# Mutating a minibinder against a Glaciecola YfcL family protein

Target, a YfcL family protein from Glaciecola: MFNTQQNDYLDAKEAYLDSFIEKDDEQLLFESSYIHGHFSVVAAKLSKALSHAQHSADSTAELAPDGDEPSSMSAKDAEALEDMTTFANTFRHLLSADIQKAIDNQELSESDAKGVVAMLNSLFK

Starting binder: QFFRRLFARLLRYFKDGDRLKIRIDVGDDDYSVFVLKFSTGRLAYIFDEDNEVLDAFAVPADMSDEDFRRKAAERVEQIERAER

This is the structural model for those sequences.
Amino acid sequence: MFNTQQNDYLDAKEAYLDSFIEKDDEQLLFESSYIHGHFSVVAAKLSKALSHAQHSADSTAELAPDGDEPSSMSAKDAEALEDMTTFANTFRHLLSADIQKAIDNQELSESDAKGVVAMLNSLFK
Amino acid sequence: QFFRRLFARLLRYFKDGDRLKIRIDVGDDDYSVFVLKFSTGRLAYIFDEDNEVLDAFAVPADMSDEDFRRKAAERVEQIERAER
């Protein structure tokens, strides 16, 4: 479960992505909606990993893998995420890695990928 | 969770001809795949039976509906294997 500060951070990021619905620019809406979908998947996975770590009093060897996957974490890792600098960096890394994996799999045209990356950078500026 | 309110607003932006819903059954599980059709490409979102978003991906605008359905089914099967 996300705490209040974590939810407020994610709500602000979601509001940025949501603002493109009103801009009457189909390309910007494509880019923001693409990012928002990945955002939601990453947020859901991270929330689930946090809930498991918070309910596990004896968090045995469920270390998060190095890199991009929030599928499991220790209780110590979950506690570290209460620091909002750590949380923001972790979320940015997970979302950026998820989208980069999709780009590496050639899901997007070169121009769409450049636009998505530029908007992703703006999301986390 | 975070996506549900946004998805309702996105749907209002698209006309019925620019939206597509596909249902995919794997074993005992039902999945819904929603597609939003942009001029530059298509966005697809995969939801479970509880309407939780499990995946988001893009395909080219000119992909046939048959090829899209095959790709969506492959993504659902990957999700099933990973959640096992």

All structures and binding changes here were computed by a predictive model, and none was measured.

## Trial 1

The binder received Ala56Ser and Phe57Ser in one strand. Ala56 lay against target Gly37 and hydrogen-bonded through its backbone to His38, while Phe57 grazed target Tyr34 and Glu107. Predicted binding was essentially unchanged, so the starting design remained the template. Ser56 kept both contacts, probably because it is nearly as small as alanine.

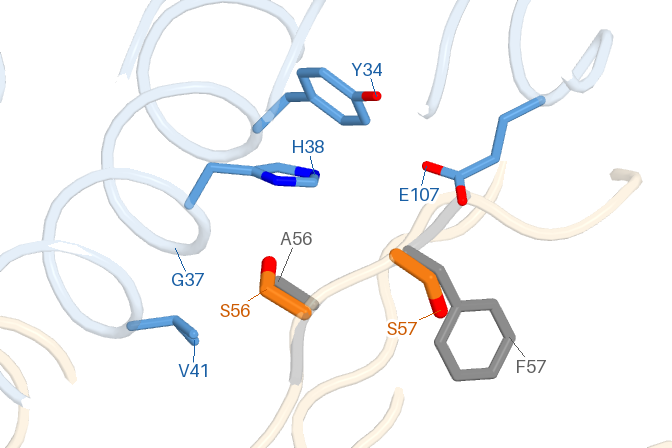
Ala56Ser and Phe57Ser near target Gly37 and His38, with old side chains gray, new ones orange and target residues blue. Only one of the repeated predictions is pictured each time, with dashes for its possible hydrogen bonds; some don't hold up in repeat predictions, and the text doesn't count them.

## Trial 2

Phe2Met, Arg9Gln and Leu43Gln came together. Binder Phe2 touched target Phe2, Leu10, Glu14 and Ala43; Arg9 formed salt bridges with target Asp18 and Glu22; Leu43 met target Ser33 and Tyr34. The variant was predicted to bind more weakly and was dropped. Met2 reached only Glu14, and the salt bridges vanished. Gln43 gained hydrogen bonds, which perhaps could not repay those losses.

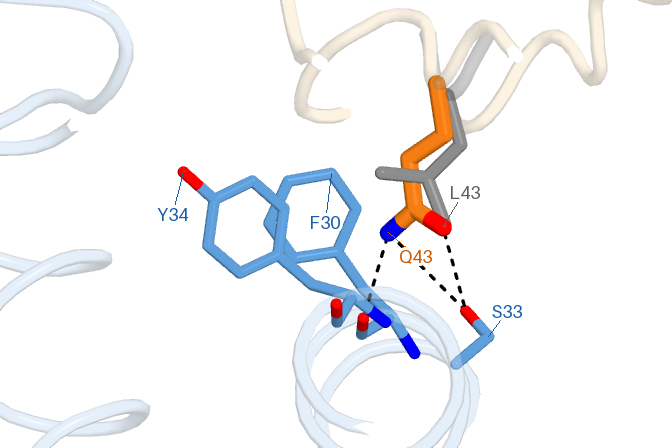
Leu43Gln with target Phe30, Ser33 and Tyr34.

## Trial 3

Leu6Arg replaced a residue touching target Asp18, Ile21 and His36, and Phe38Tyr one touching target Glu26, Leu29 and Phe30. Weaker binding was predicted, and the template stayed. Arg6 formed salt bridges with target Asp11, Glu14 and Asp18, and Tyr38 hydrogen-bonded to target Ser33. These polar gains may not have covered the cost of shedding water and losing leucine's packing.

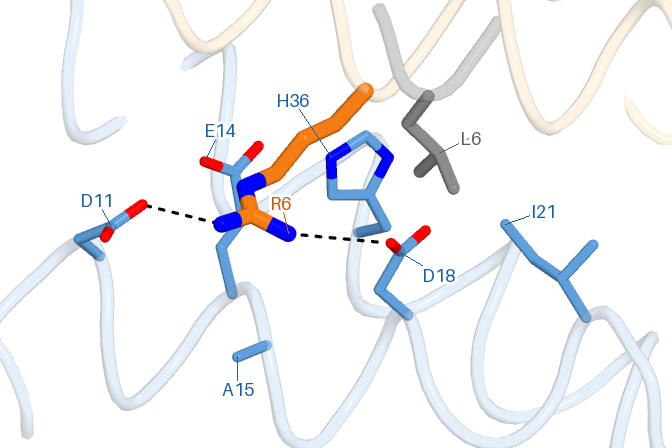
Leu6Arg with target Asp11, Glu14 and Asp18.

## Trial 4

Leu43Tyr and Leu54Phe introduced two rings. Leu43 rested against target Ser33 and Tyr34, while Leu54 only brushed target Val41. The pair was predicted to bind far more weakly and was discarded. The binder could not be placed reliably, so crowding at position 43 was only a guess.

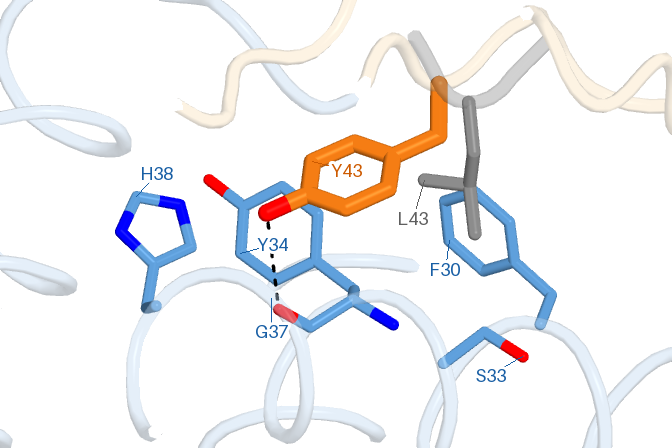
Leu43Tyr with target Phe30, Ser33 and Tyr34.

## Trial 5

Arg42Phe, Leu43Val and Ala58Tyr were combined. Arg42 skimmed target Phe30, Leu43 touched target Ser33 and Tyr34, and Ala58 also met Tyr34. Predicted binding held level, leaving the template in place. Val43 and Tyr58 both contacted target Phe30 and Tyr34, and Tyr58 also reached Glu107 and Leu108. However, the binder shifted and its first helix traded contacts, possibly cancelling any gain.

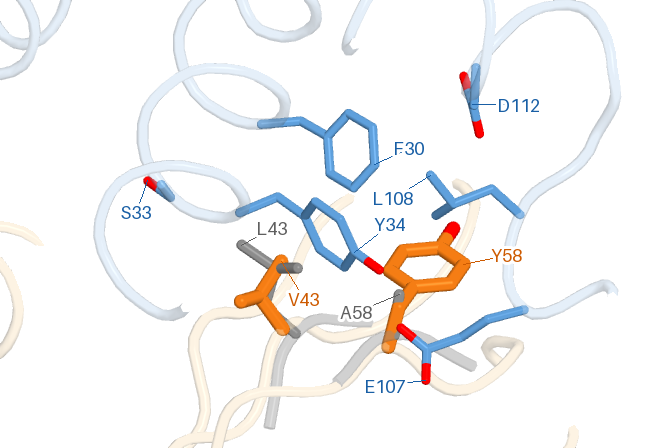
Ala58Tyr and Leu43Val with target Phe30, Tyr34, Glu107 and Leu108.

## Trial 6

The mutations were Phe2Tyr, Thr40Gln and Val53Ser. Binder Phe2 sat among target Phe2, Leu10, Glu14 and Ala43. Thr40 hardly reached target Glu26 and Gln27, and Val53 lay against target Ser40 and Val41. This variant was predicted to bind more tightly and became the template.

Tyr2 kept most of the ring's packing and hydrogen-bonded to target Asn7. The longer Gln40 hydrogen-bonded to target Gln27 and leaned on Phe30, while Ser53 kept valine's partners. Adding polar bonds while retaining packing may have helped, though no single mutation could be credited.

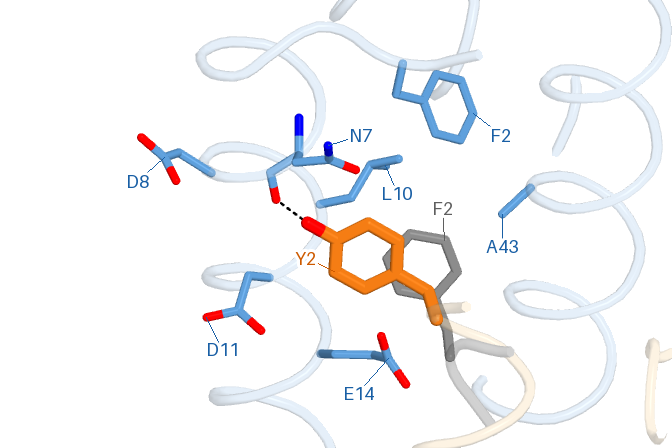
Phe2Tyr with target Phe2, Asn7, Leu10 and Glu14.

## Trial 7

Phe38Tyr, Ser39Tyr and Leu54Ile followed. Phe38 covered target Glu26, Leu29 and Phe30, Ser39's backbone bonded to target Glu26, and Leu54 grazed target Val41. The model predicted weaker binding, so none was kept. Both tyrosines made only marginal contact, and Gln40 lost its partners, suggesting that this strand end and loop had been dislodged.

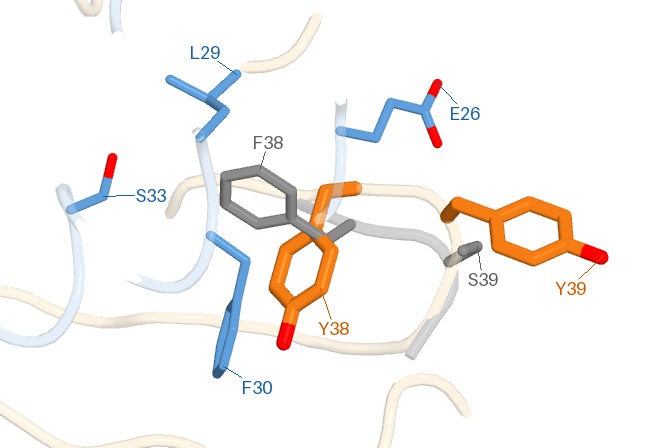
Phe38Tyr and Ser39Tyr with target Glu26, Leu29 and Phe30.

## Trial 8

Asp18Gly changed a binder loop residue with no lasting target contact, and Leu43Ile one touching target Phe30, Ser33 and Tyr34. Predicted binding stayed about the same, as did the template. Ile43 kept all three partners, consistent with a site that suits aliphatic side chains.

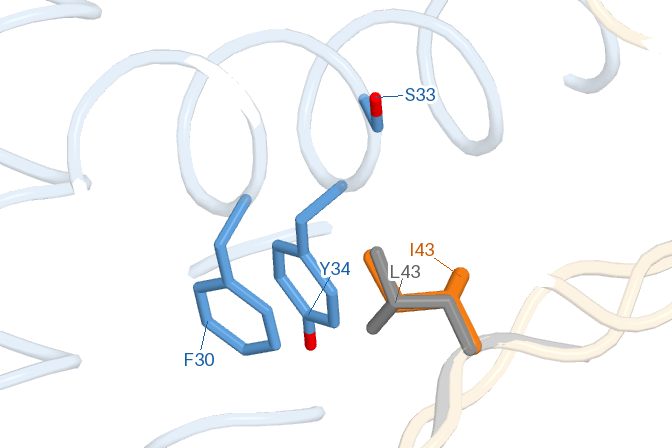
Leu43Ile with target Phe30, Ser33 and Tyr34.

## Trial 9

Ser39Tyr was paired with Ser53Asp. Ser39 held the backbone bond to target Glu26, and Ser53 touched target Ser40 and Val41. Far weaker binding was predicted, and both mutations were abandoned. No dependable binding arrangement emerged. A charge beside hydrophobic Val41 could have been costly, as could the tyrosine.

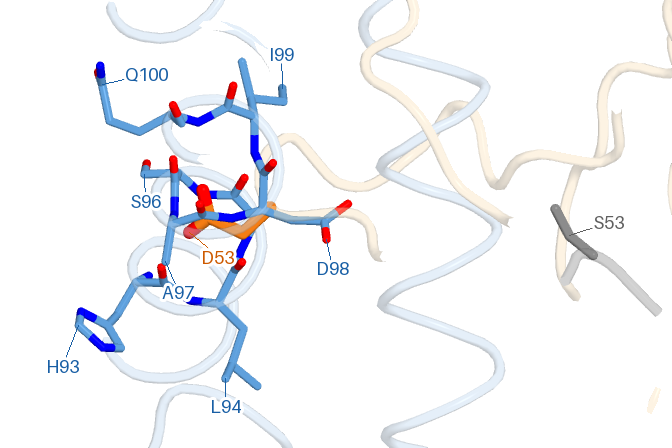
Ser53Asp, with the variant overlaid on the earlier design's pose and target His93 through Gln100 drawn.

## Trial 10

Tyr2Leu replaced the ring bonded to target Asn7, and Gln40Leu the amide bonded to target Gln27. The variant was predicted to bind about as tightly and was not adopted. Leu2 left the interface, Leu40 lay against target Gln27 and Phe30, and binder Arg5 gained a salt bridge with target Glu14. The hydrogen bonds from trial 6 thus appeared replaceable.

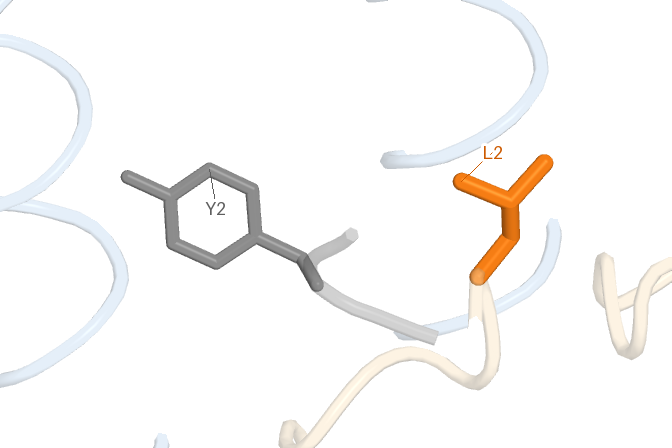
Tyr2Leu, with the old binder overlaid on the new pose and no target residue near enough to draw.

## Trial 11

Tyr13Phe, Gln40Glu and Phe57Tyr were tried together. Tyr13 touched target Ile21, Gln40 engaged target Gln27 and Phe30, and Phe57 brushed target Glu107. Little change in binding was predicted, and the template stood. Phe13 met target Leu29 instead, and Tyr57 stayed peripheral. Glu40 kept its packing, perhaps offsetting repulsion from nearby target Glu26.

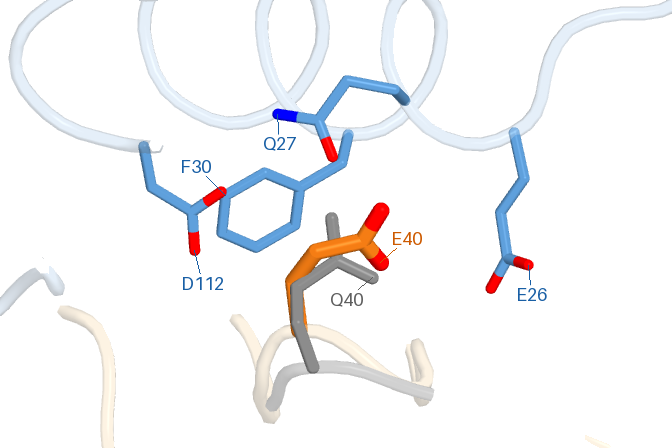
Gln40Glu with target Glu26, Gln27, Phe30 and Asp112.

## Trial 12

Next came Tyr2Val, Phe38Asp and Glu52His. Tyr2 contacted the target's first helix, Phe38 covered target Glu26, Leu29 and Phe30, and Glu52 skimmed target Lys48. The combination was predicted to bind much more weakly and was dropped. Val2 touched target Leu10 and Phe39, but Asp38 and His52 made no lasting contact, and Ser39 lost its backbone bond. Since losing Tyr2 had been tolerated, the likeliest cause was aspartate facing a hydrophobic patch beside a glutamate.

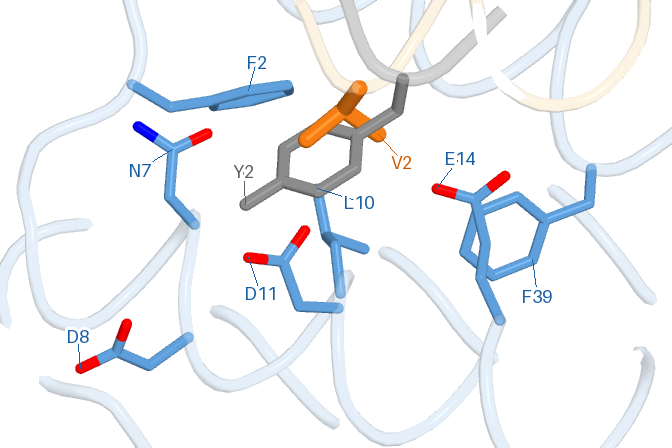
Tyr2Val with target Asn7, Leu10 and Phe39.

## Trial 13

Phe3Lys, Phe38Met and Gln40Leu were applied. Phe3 touched target Ser40 and Ala44, Phe38 met target Glu26, Leu29 and Phe30, and Gln40 engaged target Gln27 and Phe30. Predicted binding was comparable, so the template remained. Lys3 lost contact, but Met38 and Leu40 both stayed against Phe30. Position 38 seemed to need hydrophobicity more than a ring.

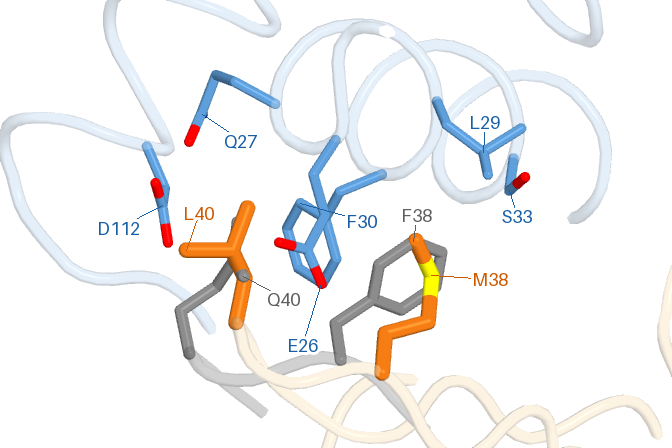
Gln40Leu and Phe38Met with target Glu26, Gln27, Leu29 and Phe30.

## Trial 14

Leu6Tyr changed a residue touching target His36, and Ser39Lys one whose backbone bonded to target Glu26. With predicted binding about even, neither was carried forward. Tyr6 lay against target Glu14 and Asp18. Lys39 preserved the backbone bond, perhaps because a flexible chain fitted this loop more easily than a ring.

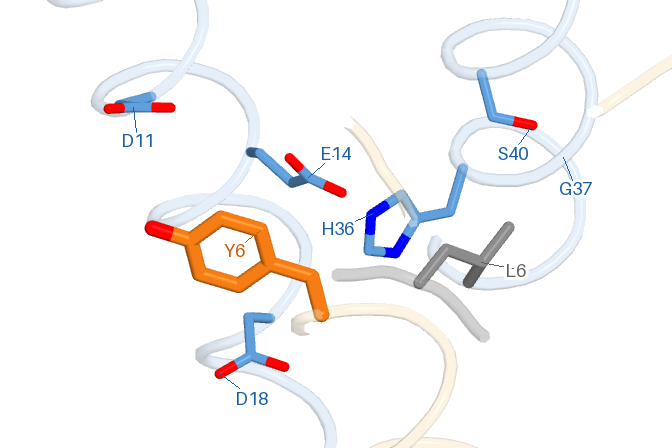
Leu6Tyr with target Glu14, Asp18 and His36.

## Trial 15

Tyr45Phe and Ser53Ala each removed a hydroxyl. Tyr45 bonded to the backbone of target Ser33 and covered Gly37, while Ser53 touched target Ser40 and Val41. No real change in binding was predicted, and the template was retained. Phe45 lay over Ser33 and Gly37, and Ala53 kept both partners, so packing apparently sufficed.

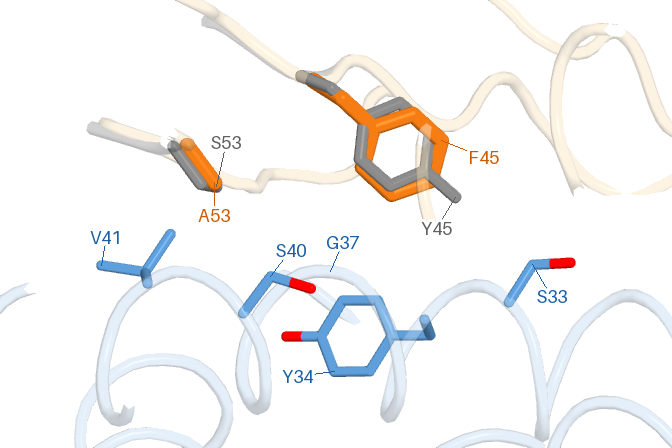
Ser53Ala and Tyr45Phe with target Ser33, Gly37, Ser40 and Val41.

## Trial 16

Ser39Gly and Ala56Pro were introduced. Ser39's backbone bonded to target Glu26, and Ala56 nestled against target Gly37 and His38. The pair was predicted to bind far more weakly and was discarded. Gly39 kept its bond and Pro56 added target Tyr34, but binder Ala58 lost target Tyr34 and Glu107. Proline may have distorted their shared strand, though glycine could also have loosened its loop.

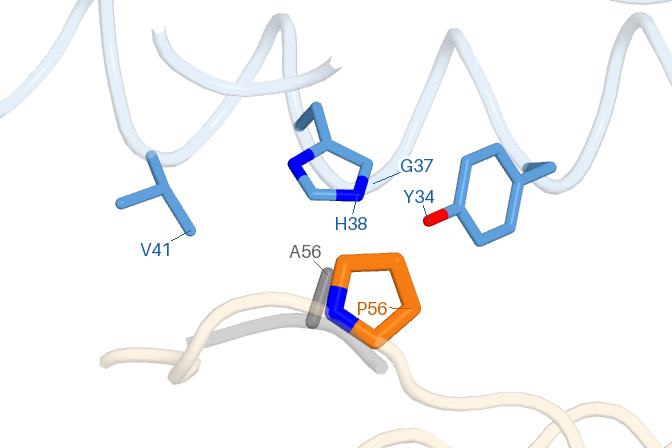
Ala56Pro with target Tyr34, Gly37 and His38.

## Trial 17

Leu6Tyr was combined with Tyr13Asn, at positions touching target His36 and Ile21 respectively. Predicted binding was similar, and the template stayed. Tyr6 contacted target Asp18, Ile21 and His36 and hydrogen-bonded to Ser33, possibly compensating for Asn13, which scarcely reached Ile21.

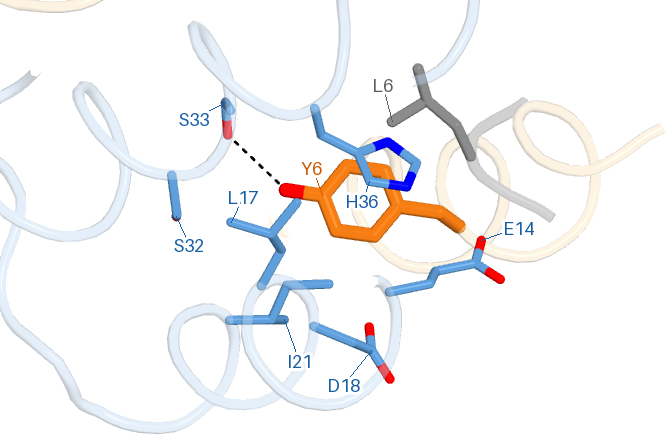
Leu6Tyr with target Asp18, Ile21, Ser33 and His36.

## Trial 18

Glu52Val and Glu80Tyr each removed a negative charge. Glu52 grazed target Lys48, and Glu80 had no persistent target contact. The variant was predicted to bind more tightly and became the template. Val52 only brushed target Ala44 and Tyr80 stayed out of contact, so their contacts did not explain the gain.

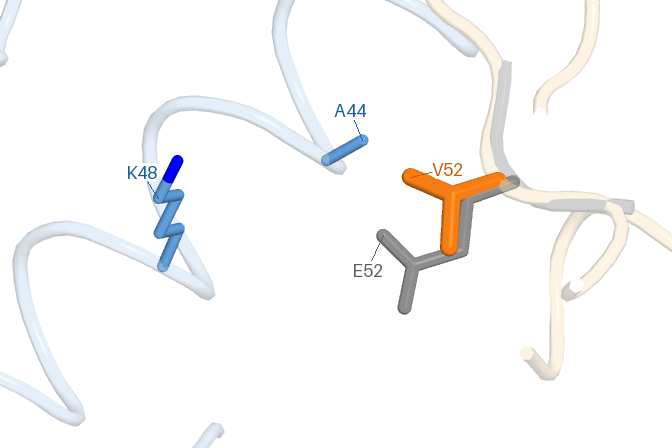
Glu52Val with target Ala44 and Lys48.

## The resulting design

The best design carried Phe2Tyr, Thr40Gln, Glu52Val, Val53Ser and Glu80Tyr. It was predicted to bind more tightly than the starting binder, through a confidently modelled interface.

Final binder: QYFRRLFARLLRYFKDGDRLKIRIDVGDDDYSVFVLKFSQGRLAYIFDEDNVSLDAFAVPADMSDEDFRRKAAERVEQIYRAER

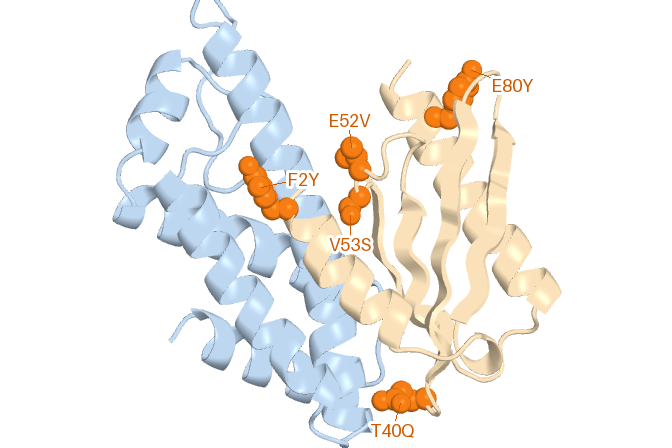
The final complex, with the target pale blue, the binder pale orange and side chains differing from the start as orange spheres.

## What this target wants

The predictions favored hydrophobic coverage of the target helix spanning Glu26 to Ala44. That meant phenylalanine or methionine at binder position 38 against target Leu29 and Phe30, leucine, isoleucine or valine at 43 against target Phe30 and Tyr34, and an aromatic ring at 45 over target Gly37. Alanine or serine suited position 56, and a small neutral residue suited 53.

Polar contacts framed this core in the final model: binder Arg9 with target Asp18, Ser39 with target Glu26, Gln40 with target Gln27, and Arg75 with target Glu107. Binder positions 2, 6, 13 and 40 tolerated varied side chains, and Tyr2 was no longer among the final contacts.

The predictions argued against aspartate or tyrosine at 38, tyrosine or glycine at 39, tyrosine or glutamine at 43, aspartate at 53 and proline at 56. Each was tested only alongside other mutations, so these warnings remained inferences.